# Editing a minibinder against an HTH lysR-type domain

The target is an HTH lysR-type domain-containing protein from Flavonifractor.

Target sequence: MKESCRVYFLNEKGTRFFGPGPAELLDRVSACGSLVRAAGEMHLSYSKALRMVRTAEQEFGFALLHSASGGVSGGSSALTPQAHEVLRRFRACEQAAKDASRDAFSQHFPDAPAE

Starting binder: SDYDYDDFDFNNYGDDYGDYGYNKLSDKDAKKIDKLMSKFYELLMEYVRKGIDGFTEEDAFKELDMLMRKIKKLKGNPEKIMELIYEFMEKFLQ

The two are predicted to dock like this:
């Protein structure tokens, strides 16, 4: 028996706008330099992936992806410095939540099998 | 992993599910297509900013959704995908 938890960011209306999915999408873009390929690896259409990014950008108030129109980078997608920082902070939030969840689970279900 | 129960539980926006053939693309072709898709998106957003016939951001994503449905039928053929993107772009060139 194992515990698990997820971290999501909600806007003022209570709608999710960031979480494990958007974070994984950004991780994949960072690794491969292409939103098209990152979306494909996650079985998402480009339009859905782009909408996820645009929604997050609107709520954060800054760009997460560089414009491809720049031409210097070869026309592929790249994360902004702000996106790298969001990922770092989000992963820290995830780790803190996982540690707290694990500690609470161990405390309240002390007889649960390990592993 | 059980990661797929998060935001990916909502990835089922109509025909957004499935294989678009992107895994078959070479890195070079994927980057070319990525560049074209970005240019198409910029053209759509220019229409939104200019307010041409009340064109909205939601209209722009409807155009992208239509393109993605047609791309799905091309089974990862890079030349046909790029040709289709150019055809969609032509509707918004000045």
């Amino acid at each position: 028996m194992k515990e698990s938890c997820r971290v999501y960011f909600l806007n003022e209306k209570g709608t999710r706008f960031f979480g494990p999915g958007p974070a994984e999408l950004l991780d994949r873009v960072s690794a491969c330099g292409s939103l098209v390929r990152a979306a494909g690896e996650m079985h998402l259409s480009y339009s859905k992936a782009l909408r996820m990014v645009r929604t997050a950008e609107q709520e954060f108030g800054f760009a997460l992806l560089h414009s491809a129109s720049g031409g210097v980078s070869g026309g592929s997608s790249a994360l902004t410095p702000q996106a790298h920082e969001v990922l770092r902070r989000f992963r820290a939030c995830e780790q803190a939540a996982k540690d707290a969840s694990r500690d609470a689970f161990s405390q309240h279900f002390p007889d649960a099998p390990a592993e | 992993s059980d990661y797929d129960y998060d935001d990916f539980d909502f990835n089922n926006y109509g025909d957004d599910y499935g294989d678009y053939g992107y895994n078959k693309l070479s890195d070079k072709d994927a980057k070319k297509i990525d560049k074209l898709m970005s240019k198409f998106y910029e053209l759509l957003m220019e229409y939104v900013r200019k307010g041409i016939d009340g064109f909205t951001e939601e209209d722009a994503f409807k155009e992208l959704d239509m393109l993605m449905r047609k791309i799905k039928k091309l089974k990862g053929n890079p030349e046909k995908i790029m040709e289709l993107i150019y055809e969609f772009m032509e509707k918004f060139l000045q």

All structures and outcomes here are predicted rather than measured, so real binding may differ.

## Tyr20Phe

Problem: The binder's loop residue Tyr20 rests against target Leu44 and Ser45. Does its hydroxyl matter?

Solution: Removing it is predicted to be neutral. Phenylalanine keeps both partners, suggesting that the ring suffices. The starting binder remains the current lead.

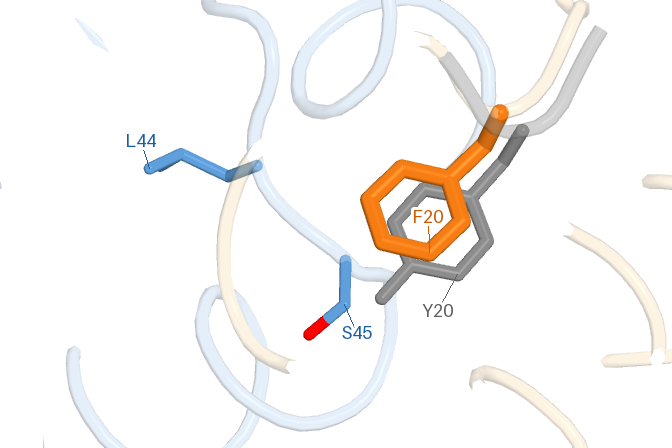
Tyr20Phe beside target Leu44 and Ser45, with the old side chain gray, the new one orange and target residues blue. These views use one predicted model apiece and draw its polar contacts as dashes; a bond that most other predictions lack is treated as absent in the text.

## Asp34Asn

Problem: Asp34, in the binder's first helix, hydrogen-bonds to target Ser77 and the backbone of Leu35 and Val36. What happens without its charge?

Solution: Computed binding holds level, and the edit is dropped. Asparagine preserves those bonds and also bonds to target Ser34, so hydrogen bonding probably matters more than charge here.

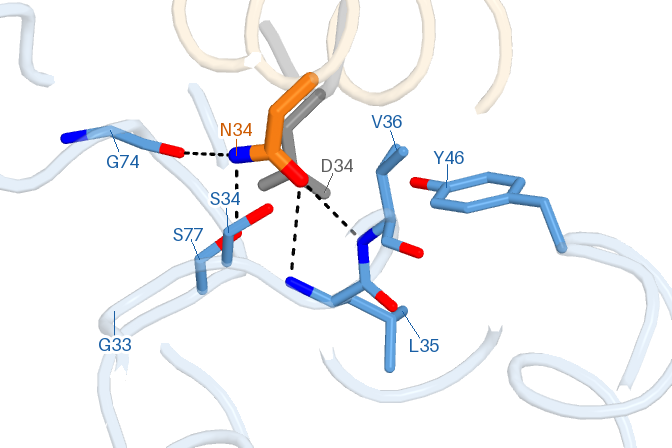
Asp34Asn among target Ser34, Leu35, Val36 and Ser77.

## Tyr5Gly+Lys31Phe+Lys35Gly+Asp65Tyr

Problem: Binder Tyr5 and Lys31 graze target Tyr8 and Cys32, respectively. Binder Lys35 meets target Gly75, and Asp65 hydrogen-bonds to target Ser47. What does replacing all four do?

Solution: Predicted binding is weaker, so the current lead stands. Gly5 and Tyr65 find no lasting partner, while Phe31 and Gly35 only skim the target loop around Gly74. Losing the Ser47 bond or placing glycine in a helix may hurt, but the effects cannot be separated.

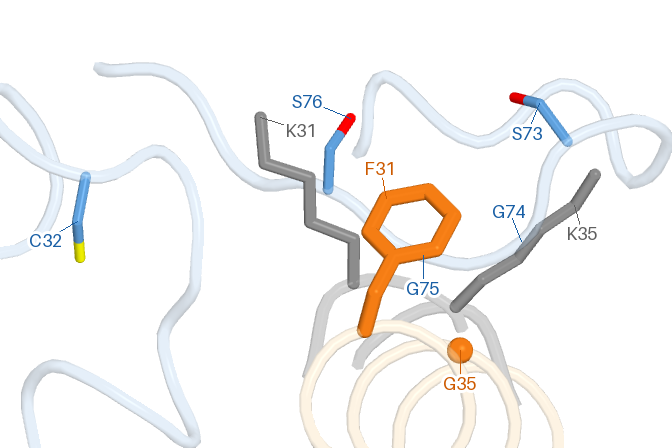
Lys31Phe+Lys35Gly near target Cys32, Ser73, Gly74 and Gly75.

## Tyr41Phe

Problem: Tyr41, in the binder's first helix, lies against target Leu50 and Arg54 and hydrogen-bonds to the arginine. What is this hydroxyl worth?

Solution: Computed binding goes up without it, and this design becomes the current lead. Phe41 retains the packing, and binder Glu57 now packs against target Arg54. A purely nonpolar ring may suit the leucine and the arginine's carbon chain better.

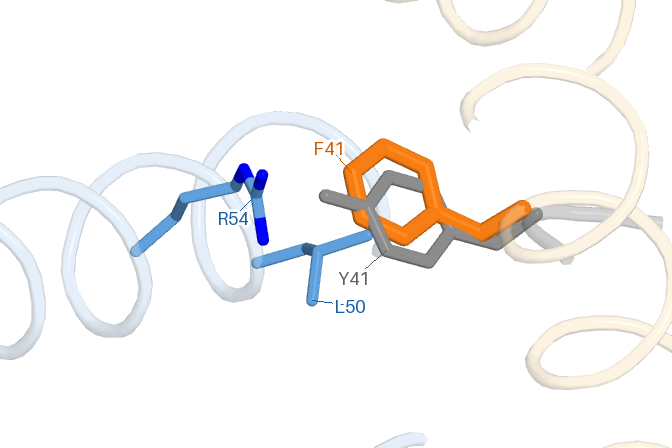
Tyr41Phe against target Leu50 and Arg54.

## Asp4Glu+Asp9Ser+Ala30Gly+Met68Phe

Problem: In the binder, Asp4 brushes target Arg6, Asp9 has no stable partner, Ala30 grazes target Ser34, Val36 and Arg37, and Met68 sits against target Ser45 and Tyr46. How does this combination fare?

Solution: The modelled interaction gets much weaker, and the edits are discarded. Glu4 and Ser9 hold nothing, Gly30 just reaches target Ser34, and Phe68 only brushes target Tyr46. A rigid ring may fit poorly, or glycine may loosen the helix, though neither is tested alone.

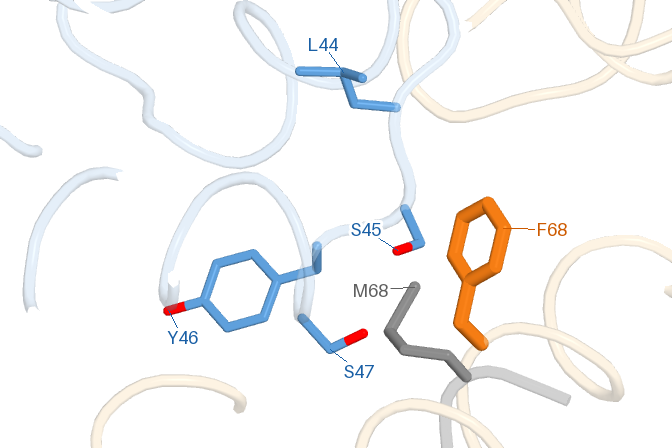
Met68Phe near target Leu44, Ser45, Tyr46 and Ser47.

## Lys39Leu

Problem: Lys39, in the binder's first helix, makes no consistent contact with the target. What would leucine do?

Solution: Predicted binding is about the same, and lysine stays. Leu39 reaches target Ala68, perhaps too small a surface to matter.

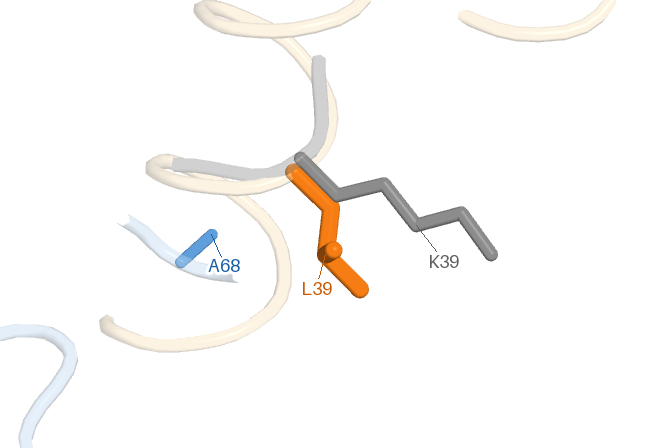
Lys39Leu beside target Ala68.

## Tyr17Arg

Problem: The binder's loop residue Tyr17 lightly touches target His43. How does a flexible, positive side chain compare?

Solution: The modelled interaction is essentially unchanged, leaving the current lead in place. Arg17 leans on target Leu44 but forms no salt bridge, so its charge seems to add little.

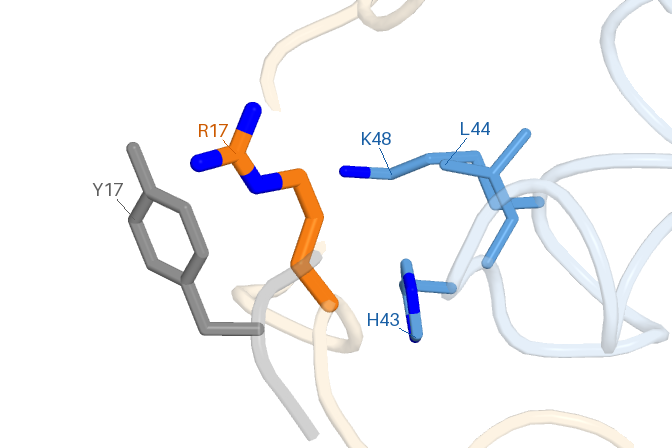
Tyr17Arg near target His43, Leu44 and Lys48, with the old binder overlaid on the new pose.

## Lys35Ser

Problem: In the current lead, Lys35 only skims target Gly74. What follows from shortening it?

Solution: Computed binding hardly moves, and the edit is set aside. Ser35 settles against target Gly75, suggesting that this spot needs no long side chain.

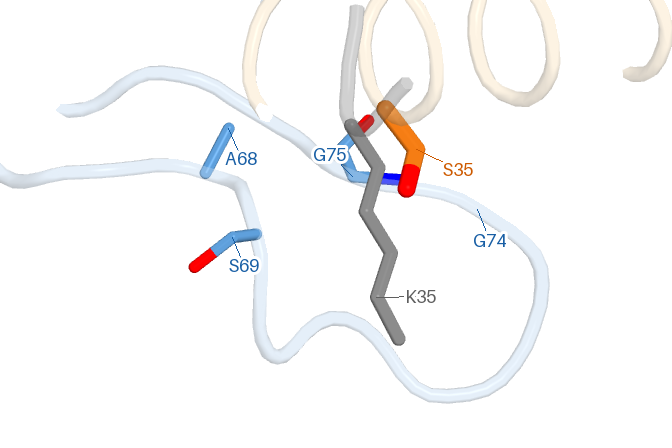
Lys35Ser near target Gly74 and Gly75.

## Ser38Glu

Problem: Ser38, in the binder's first helix, has glancing contact with target Tyr46 and Ala68. What does a longer, acidic residue do?

Solution: The edit is predicted to be neutral and is not kept. Glu38 lies against target Ser67 and Ala68 and hydrogen-bonds to the latter's backbone. The cost of stripping water from a carboxylate may cancel that gain.

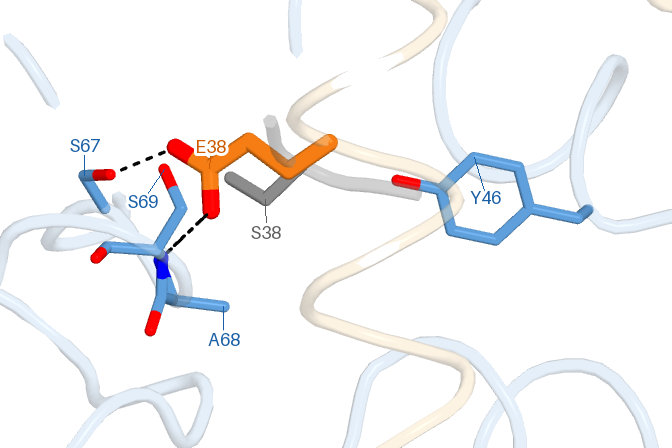
Ser38Glu among target Tyr46, Ser67, Ala68 and Ser69.

## Met45Tyr

Problem: Met45, also in the binder's first helix, rests on target Arg54. How does an aromatic ring fare there?

Solution: This design is predicted to bind more weakly, so methionine stays. Tyr45 keeps no regular contact, and binder Glu57 loses its packing against target Arg54. Flexible methionine probably accommodates the arginine more easily.

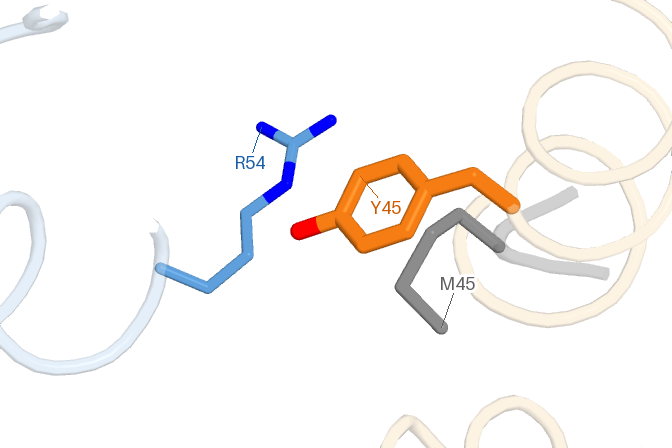
Met45Tyr beside target Arg54.

## Tyr20Phe+Asp34Glu+Met37Leu+Ser38Lys

Problem: Binder Tyr20 touches target Ser45, and Asp34 hydrogen-bonds to target Ser34 and the Leu35 and Val36 backbone. Binder Met37 lies on target Tyr46, while Ser38 grazes target Tyr46 and Ala68. What happens when all four change?

Solution: Predicted binding is stronger, and all four edits enter the current lead. The binder shifts position, with Phe20 on target Leu44 and Ser45, and Leu37 on target Tyr46. Glu34 keeps aspartate's bonds and also bonds to target Ser77, while Lys38 hydrogen-bonds to the backbone of target Gly74 and Ser76. Longer polar side chains may reach this loop better, but no single edit can take the credit.

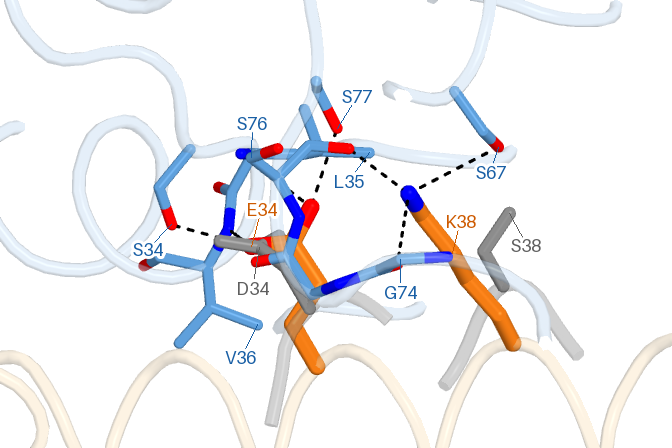
Asp34Glu+Ser38Lys with target Ser34, Leu35, Val36, Gly74, Ser76 and Ser77.

## Ser26Trp

Problem: The binder's loop residue Ser26 hydrogen-bonds through its backbone to target Arg37. Does side-chain size matter here?

Solution: Computed binding goes down sharply, and the edit is rejected. The binder cannot be placed reliably, so its contacts are unknown. Tryptophan might crowd the interface or distort the loop.

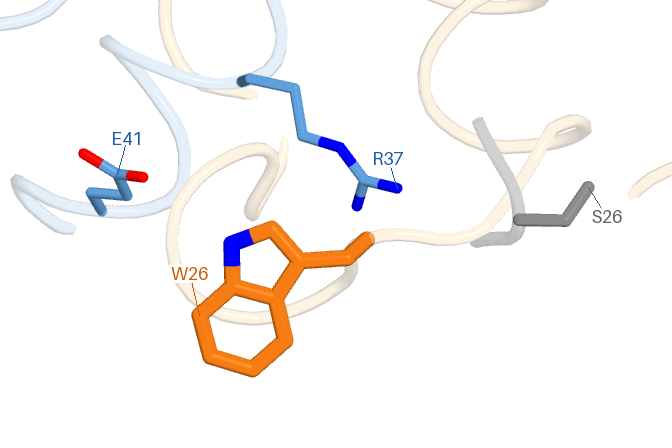
Ser26Trp overlaid on the earlier design's pose, near target Arg37 and Glu41.

## Tyr5Glu

Problem: The backbone of binder Tyr5 now hydrogen-bonds to target Arg16. What if an acid replaces the ring?

Solution: Predicted binding stays level, and tyrosine is retained. Glu5 has no steady partner, but binder Tyr3 and Phe10 gain contact with target Glu24 and Arg16, respectively, possibly compensating.

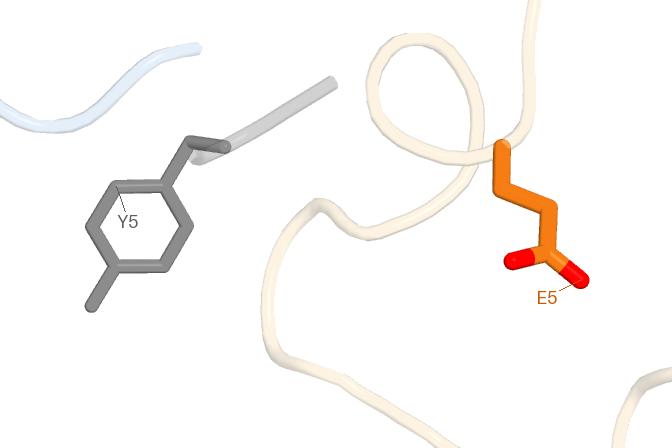
Tyr5Glu with the old binder overlaid on the new pose and no target residue close enough to draw.

## Glu57Asp

Problem: Glu57, in the binder's second helix, forms a salt bridge with target Arg54 and hydrogen-bonds to target Gln58. How does the same charge behave on a shorter side chain?

Solution: The edit is predicted to be strongly deleterious, so glutamate stays. Asp57 holds neither partner, most likely because it cannot reach them.

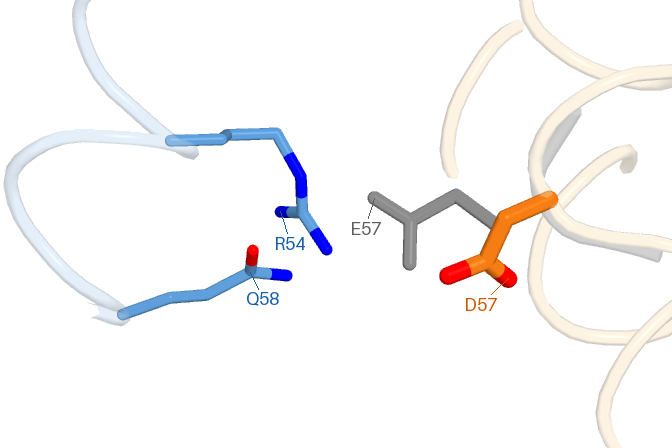
Glu57Asp near target Arg54 and Gln58.

## Met68Glu

Problem: Met68, in the binder's second helix, covers target Ser45, Tyr46 and Ser47. What does a negative charge do here?

Solution: The design is predicted to bind more tightly and becomes the current lead. Glu68 still touches target Ser45 and Tyr46, and hydrogen-bonds to the backbone of Tyr46 and Ser47. These residues begin a target helix, whose free backbone NH groups probably welcome a carboxylate in a way that methionine or phenylalanine cannot exploit.

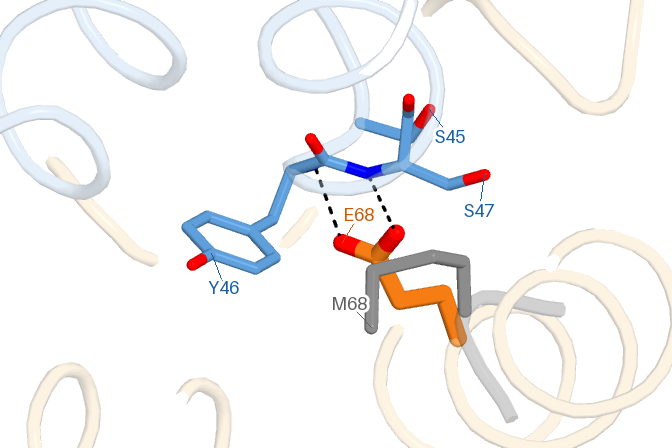
Met68Glu with target Ser45, Tyr46 and Ser47.

## Phe8Tyr

Problem: The binder's loop residue Phe8 now nestles against target Arg51 and Met52. What does adding a hydroxyl do?

Solution: Computed binding is little changed, and the current lead stands. The new ring only brushes target Tyr8 and Arg16. The contacts do not explain why losing the earlier packing costs so little.

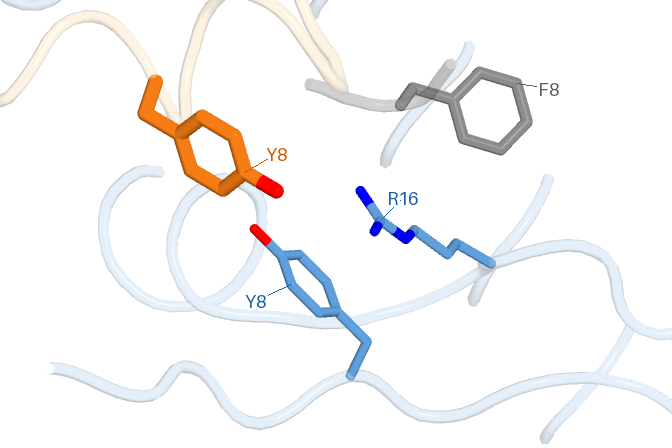
Phe8Tyr near target Tyr8 and Arg16, with the old binder overlaid on the new pose.

## What this target wants from a binder

The best design carries Tyr20Phe+Asp34Glu+Met37Leu+Ser38Lys+Tyr41Phe+Met68Glu. Its interface is confidently modelled, and its predicted binding is far stronger than the starting binder's.

Final sequence: SDYDYDDFDFNNYGDDYGDFGYNKLSDKDAKKIEKLLKKFFELLMEYVRKGIDGFTEEDAFKELDMLERKIKKLKGNPEKIMELIYEFMEKFLQ

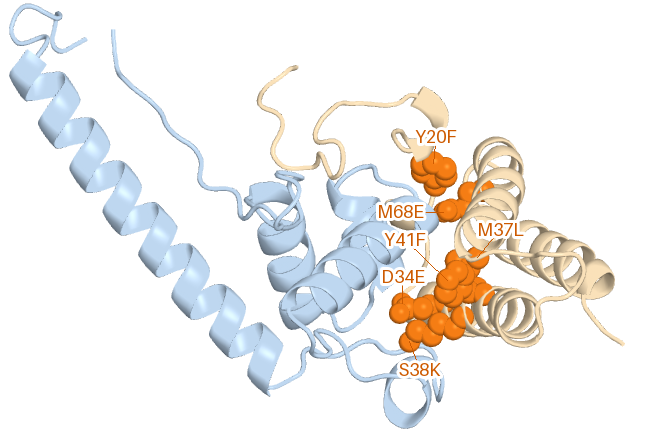
The final complex, with the target pale blue, the binder pale orange and side chains that differ from the start as orange spheres.

The predictions favor hydrogen-bond acceptors where target helices begin: binder Glu34 at target Leu35 and Val36, and binder Glu68 at target Tyr46 and Ser47. Around target Leu50 and Arg54, they favor the binder's nonpolar Phe41 and flexible Met45, with Glu57 long enough for its salt bridge. Binder Phe61 also packs there, though it is never varied. Binder Leu37 and Lys38 are supported only as part of a combination.

The predictions argue against tryptophan at binder position 26, where the backbone holds target Arg37, tyrosine at 45 and a shorter acid at 57. Both combinations that put glycine in the first helix also lower computed binding, although their other edits may be responsible. Extra contacts alone, such as those to target Ala68, need not bring a predicted gain.